Scientist: A tryptophan sits in a loop at the site this antibody Fv faces, on a cystatin-B-like protein from Pygocentrus nattereri.

The target sequence is: MTTMCSRPNTANQNIQTYCDEVKPRVDSRTGKTHDVFIAKTYITKPGDQTVYLVKVHVGGDTYYHVKLMKNPAALWNKAVLQSTQIGMKLNDPLQF

The starting design is: VH: EVKLLESGPGLVAPSESLSITCTISGFSLTDYAVSWIRQPPGKGLEWLGVINEKGRTHFNSLFKSRLSITRDNSKSQVFLEMDSLQTDDTAMYYCAKHTKRGYLEYWGQGTSVTVSS VL: EIVMTQSPKFMSTSIGDRVNITCKATQNIFDQLTWYQQKPGQSPQALIFLADERETGVPARFTGSGSGTDFTLTINNVKSEDLADYFCLQTLSDSLTFGSGTKLEIK

Computed backbone of the complex, before any changes:
């Protein structure tokens, strides 16, 4: 296993904001409206635009791993959803 | 109700400058970006540039040396200035409102600009 | 910088047919693609955003698919009101680029 990623970090308000930006797309793709959508931890992969993999609490003991890309310097480039892993648990590790 | 309306000179002599005003309603220029796009007769769409909600601009590199985009938030107006027009600048000119996702959601009806001597 | 190559440039079809229009990007744009319809004498209107999501009021016979570099707009059961030019737009970069367009005619 090759890791070029940061160690897991506790989500902050910026990470929650990125998750909120992609939430409508996550809702659309999963067919659910998520009343609970709280970022917990994340890892990053650097590059031209940073890729974030975020553990998101969606209620009960269910988590998603949400992969998104964000370039905060772009004029209107908001967070871009790349994938959603559903059915995760709190202790499932974040892996790219 | 979101609306955009372009107002321009119609006819411009070669080598002269073009000024077009986009008057908007139904949204705030401090909340959404506005782009300028043109369409030569019978041809495709060319994106010219944008002014975002913070007043920052970005231009298509092919036109950057000739373009200026400004705004007056209190009048709900965006302005396009283009210098040194030639006959191949003849086109329909549009302004359009971006969504938060970046694509162009609402377009004005366009204003026709003809460059001829 | 990101070039959108659209094909075909011109298509003639019959009512009831299924039509595919493609856009190809010179680099990965993920799902940051919007399809526009421009009817004769009108401004463009968005049909599909995020490659595959229909705008409000767009009939279900319009579908978008693809991601990355290859994208398709499919029109099922073509109707006479579908006579239009169709354009794709990428919005991954700050410099927006449109596809060259597809003119759809109805026989």

What surrounds that tryptophan?

Colleague: With each chain numbered sequentially, it is target W76, and it lies against VH V50, VH H98 and VL L96. Elsewhere, acidic VL residues face R25 on a target helix. Every structure here is predicted, and the binding outcomes are computed from those structures rather than measured.

Scientist: The first trial is G to A at position 102 of VH, in CDR-H3, where glycine just grazes target W76. What happens?

Colleague: It is predicted to improve binding and enters the working design. Alanine rests against W76, so its methyl probably fills a small gap.

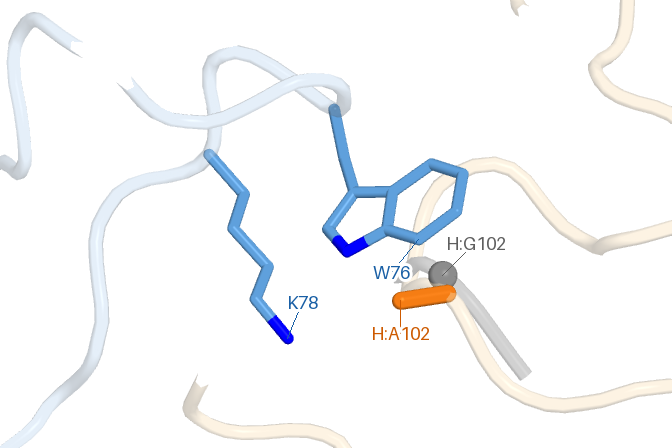
G (gray) to A (orange) at VH position 102, with target W76 and K78 in blue. In every panel, a dashed line is a polar contact in that particular model; the description keeps to bonds found in a majority of the models.

Scientist: And H to E at position 58 of VH, where histidine lies against target L75?

Colleague: That gives a better predicted binder and is kept. Glutamate only brushes L75 and VL F30 leaves target M69, but VL D94 gains a backbone hydrogen bond to target W76. The benefit may be indirect.

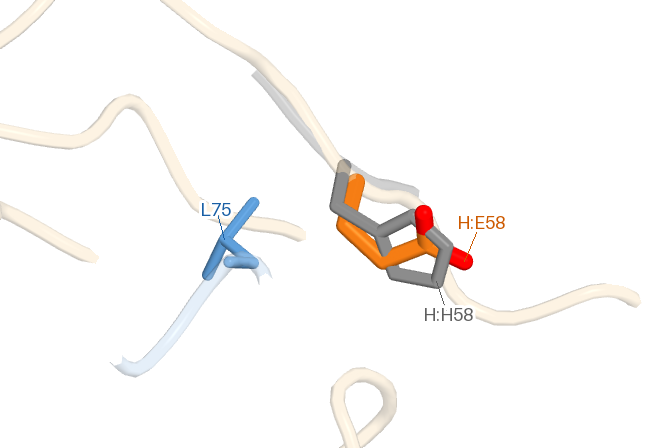
H to E at VH position 58, with target L75.

Scientist: VL L92, in CDR-L3, lightly touches target M69, K78 and V80. What about L to V there?

Colleague: It is predicted to diminish binding sharply. Valine skims only M69. Despite gains elsewhere, hydrogen bonds from VH N52 to target L75 and VL T91 to target K78 disappear. Leucine's reach may help seat its neighbours.

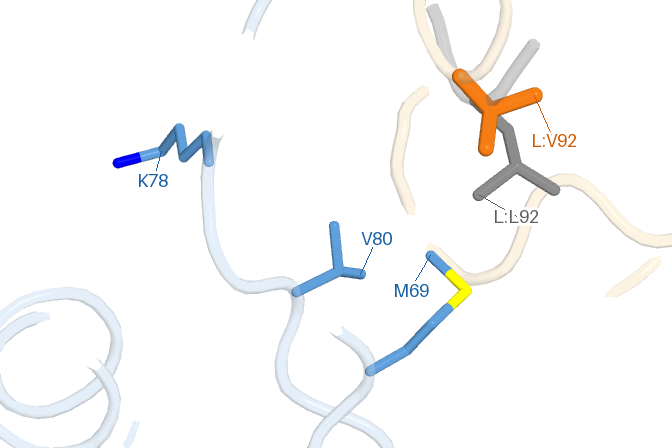
L to V at VL position 92, with target M69, K78 and V80.

Scientist: What about T to K at position 57 of VH, which grazes target L75?

Colleague: Predicted binding is essentially unchanged, so threonine stays. Lysine makes equally faint contact, suggesting a peripheral position.

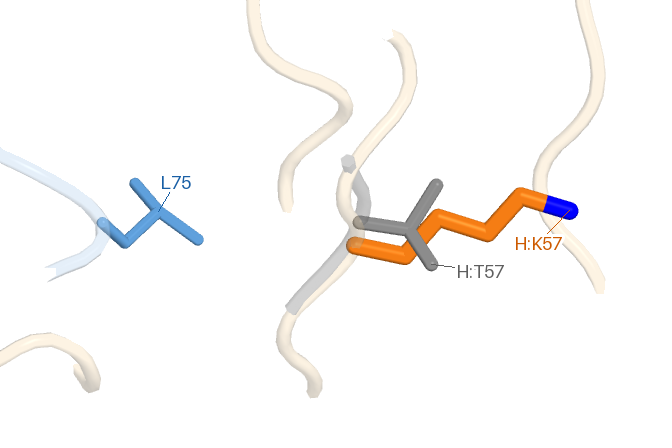
T to K at VH position 57, with target L75.

Scientist: And L to Y at position 92 of VL, the leucine near target M69, K78 and V80?

Colleague: This is a poorer predicted binder. Tyrosine hydrogen-bonds to target Q49 and VL F30 regains M69, so the contacts don't explain the decline.

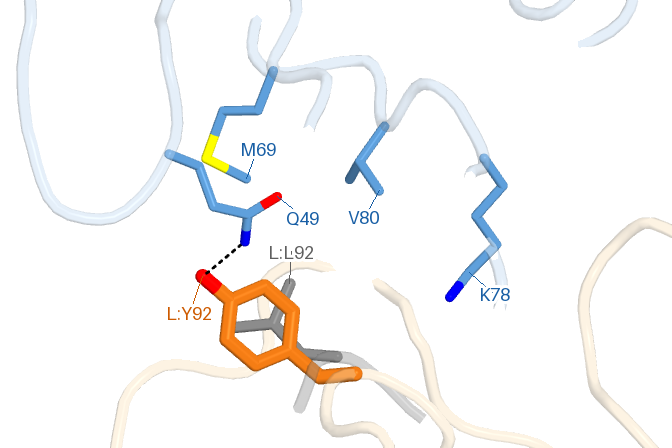
L to Y at VL position 92, with target Q49, M69, K78 and V80.

Scientist: How does L to F fare at that same position?

Colleague: It is predicted to impair binding too. The ring presses against target M69, but VL D94 loses its backbone bond to target W76. Leucine's shape may fit better than either a shorter branch or a ring.

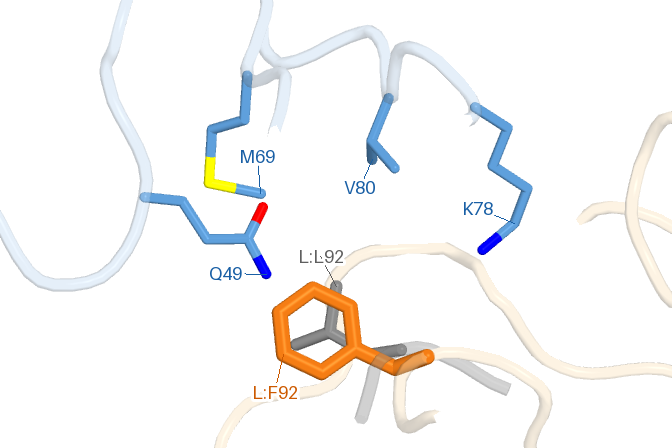
L to F at VL position 92, with target Q49, M69, K78 and V80.

Scientist: VL D94 lies against target L75 and makes backbone hydrogen bonds with it and W76. What does D to K do there?

Colleague: The variant is far less likely to bind, by the model. Lysine hardly reaches L75, and VH V50, R56 and A102 lose contacts along that target loop. A longer, positive side chain probably cannot reproduce aspartate's hydrogen bonding.

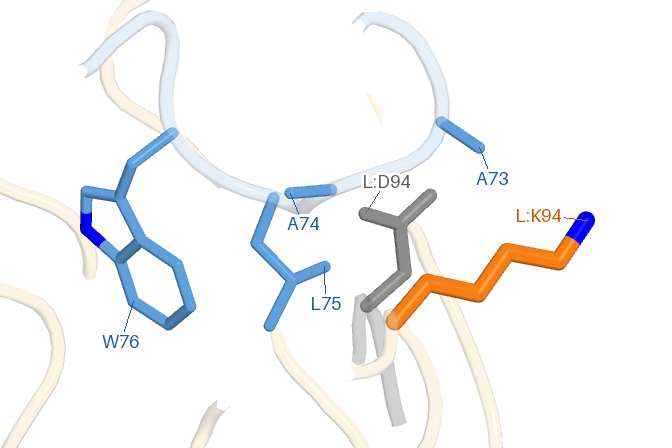
D to K at VL position 94, with target A73, A74, L75 and W76.

Scientist: Next is E to Y at position 53 of VL, whose glutamate salt-bridges target R25 and hydrogen-bonds to S28.

Colleague: That is predicted to be damaging. Tyrosine leans on R25 and bonds to the target P24 backbone, while VL L50 stops packing against R25 and VL D52 loses its bridge to target R29. The new contacts apparently cannot replace the charge pairing.

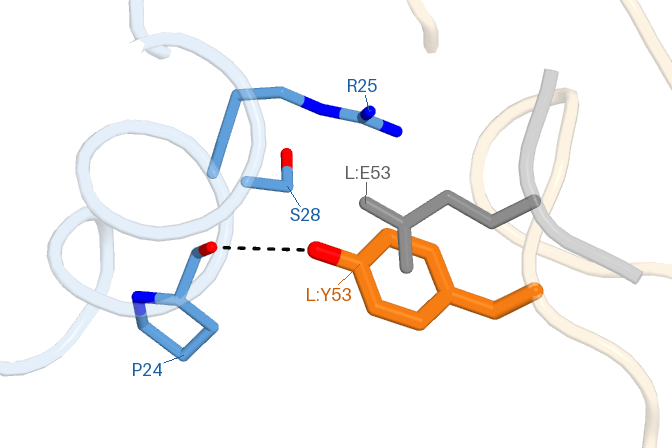
E to Y at VL position 53, with target P24, R25 and S28.

Scientist: And R to L at position 56 of VH? Arginine bonds to the target A73 backbone and rests on L75.

Colleague: The result is a much poorer predicted binder. Leucine only brushes L75, probably lacking the reach, and its side chain cannot donate that hydrogen bond.

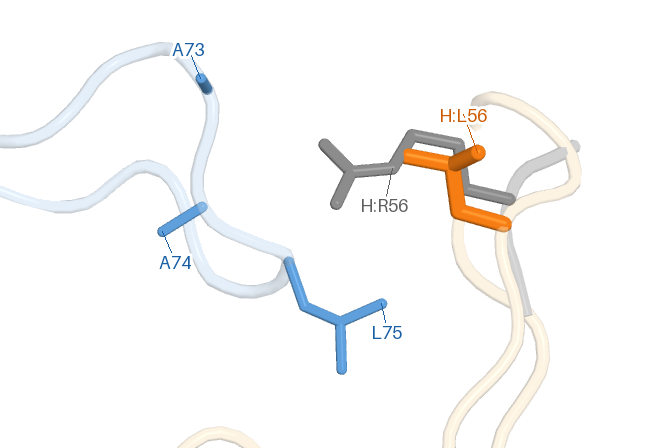
R to L at VH position 56, with target A73, A74 and L75.

Scientist: What about D to I at position 31 of VL, a CDR-L1 residue salt-bridged to target R25?

Colleague: It is predicted to impair binding severely. No reliable bound arrangement emerges, so the new contacts are unknown. Losing the charge is a plausible cause.

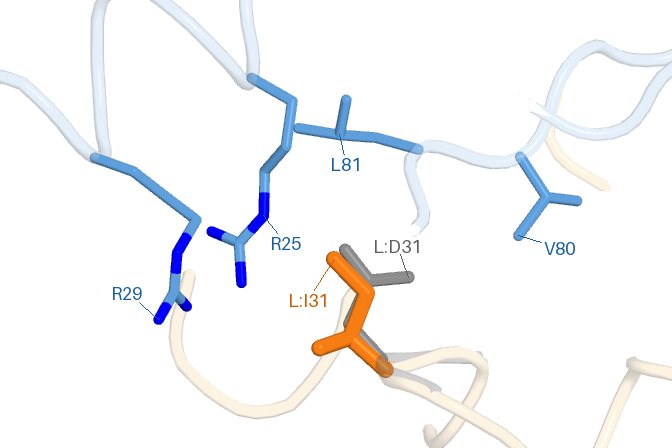
D to I at VL position 31, overlaid on the earlier design's pose, with target R25, R29, V80 and L81.

Scientist: And D to A at that same partner of target R25?

Colleague: Again, binding is far less likely by the model, which cannot place the antibody with confidence. Small and bulky replacements both suffer, pointing to the missing carboxylate more than to crowding.

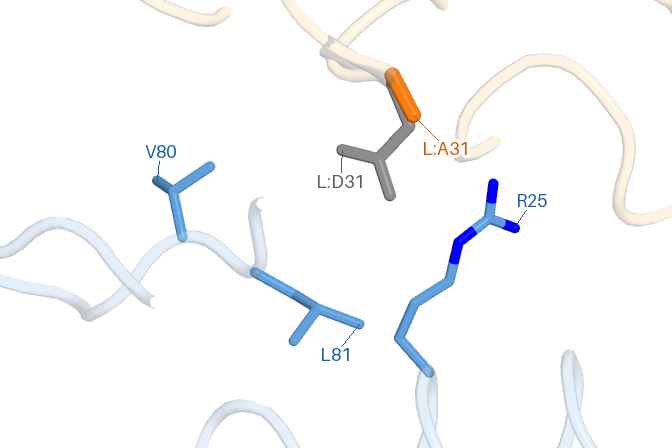
D to A at VL position 31, with target R25, V80 and L81.

Scientist: One trial combines K to S at position 54 and T to I at 57 in VH with Q to W at 32 and L to M at 92 in VL. What do the originals touch, and what follows?

Colleague: VH K54 has no steady contact and T57 grazes target L75. VL Q32 bonds to target K78 and lies against V80, while VL L92 brushes both and M69. The combination is predicted to be very damaging, and its placement is uncertain. Tryptophan might crowd the interface, but no single substitution can be blamed.

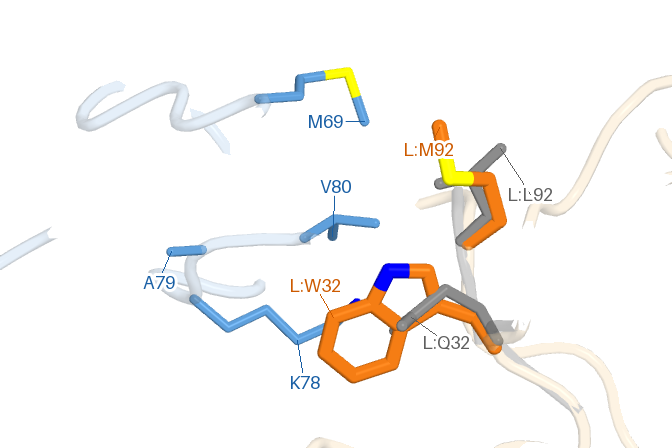
Q to W at VL position 32 and L to M at 92, overlaid on the earlier design's pose, with target M69, K78, A79 and V80.

Scientist: What about E to T at position 53 of VL, the partner of target R25 and S28?

Colleague: It is predicted to diminish binding. Threonine hydrogen-bonds to R25 without a salt bridge, and VL D52 again loses target R29. Both neutral replacements suggest that charge matters here.

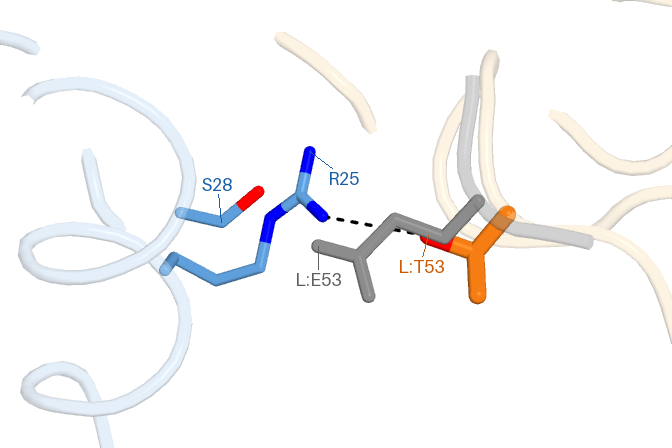
E to T at VL position 53, with target R25 and S28.

Scientist: Another trial joins R to L at position 101 of VH with three VL substitutions: F to W at 30, L to V at 33 and S to E at 95. How does it go?

Colleague: Beforehand, VH R101 grazes target P24 and K78, VL F30 lies against target V80 and Q82, and the others lack steady contacts. The set is predicted to boost binding, and all four join the working design. VL W30 rests on Q82, VH L101 brushes K78, and the others still make no lasting contact. Less positive charge might suit this basic site, but no substitution is isolated.

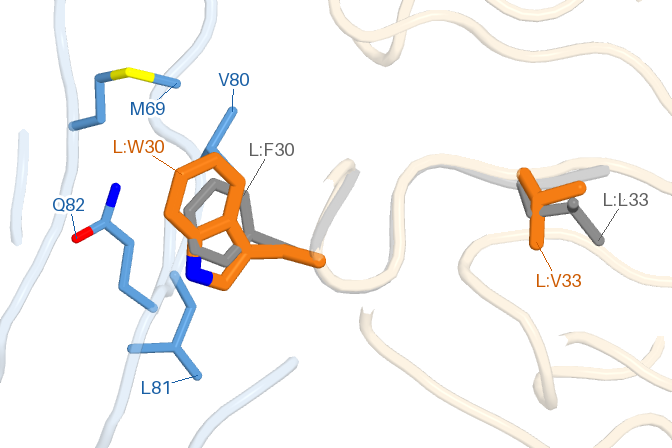
F to W at VL position 30 and L to V at 33, with target M69, V80, L81 and Q82.

Scientist: And E to D at position 105 of VH, which has no steady target contact?

Colleague: It is predicted to be tolerated, with no real gain, so glutamate stays. Aspartate keeps the charge and likewise finds no partner, which probably explains it.

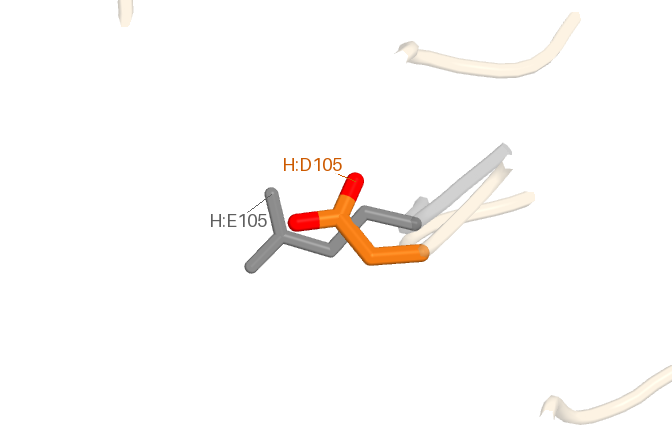
E to D at VH position 105, with no target residue close enough to draw.

Scientist: VH N52 lies against target L75 and bonds to its backbone. What about N to Q there?

Colleague: That makes a far poorer predicted binder, with no dependable placement. The amide survives, so the extra methylene may push it out of bonding position.

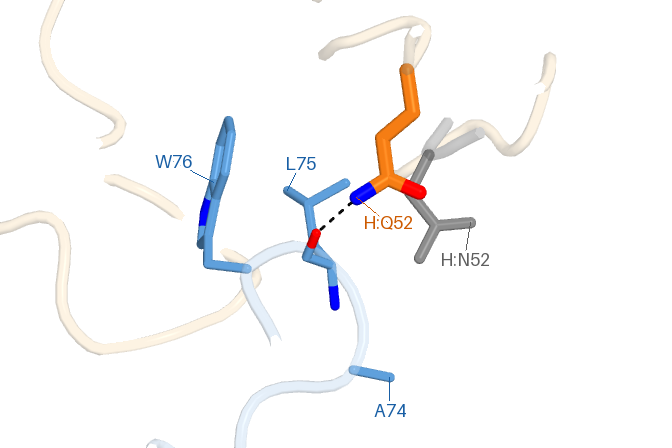
N to Q at VH position 52, with target A74, L75 and W76.

Scientist: And A to G at position 102 of VH, where alanine now contacts target W76 and K78?

Colleague: This reversal is predicted to diminish binding greatly. Glycine only skims W76, supporting the idea that the methyl fills a useful space.

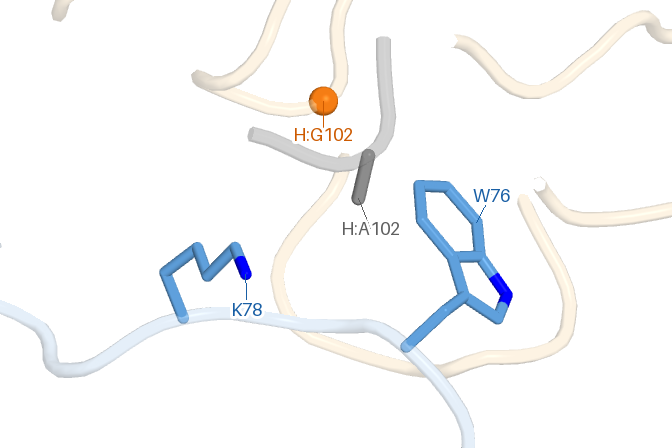
A to G at VH position 102, with target W76 and K78.

Scientist: Which design comes out best?

Colleague: The working design carrying VH E58, L101 and A102 with VL W30, V33 and E95. It is a far better predicted binder than the start, with a confidently modelled interface.

Its sequence is: VH: EVKLLESGPGLVAPSESLSITCTISGFSLTDYAVSWIRQPPGKGLEWLGVINEKGRTEFNSLFKSRLSITRDNSKSQVFLEMDSLQTDDTAMYYCAKHTKLAYLEYWGQGTSVTVSS VL: EIVMTQSPKFMSTSIGDRVNITCKATQNIWDQVTWYQQKPGQSPQALIFLADERETGVPARFTGSGSGTDFTLTINNVKSEDLADYFCLQTLSDELTFGSGTKLEIK

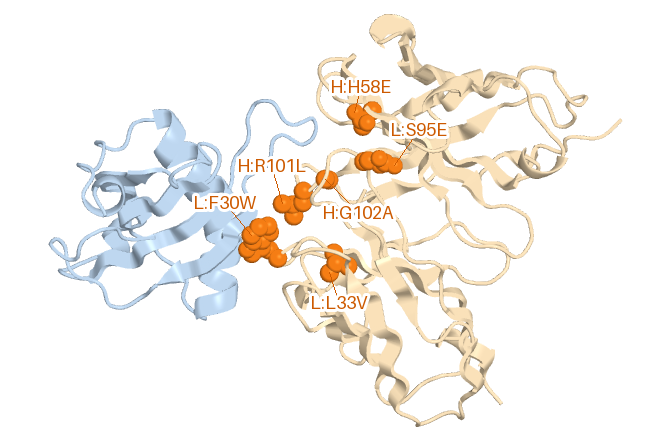
The final complex, with the target pale blue, the binder pale orange and side chains that differ from the start as orange spheres.

Scientist: So what does this target want from a binder?

Colleague: The predictions favor a snug pocket around target W76, lined by VH A33, V50, H98 and A102 and VL L96. Along that loop's backbone, they favor polar side chains of suitable reach: VH N52, VH R56 and VL D94. For target R25, they favor acids at VL 31 and 53, alongside VL D52. They also prefer leucine at VL 92, despite its light contacts. They argue against neutralizing VL 31 or 53, reversing the charge at VL 94, lengthening VH 52, putting leucine at VH 56, or removing the methyl at VH 102.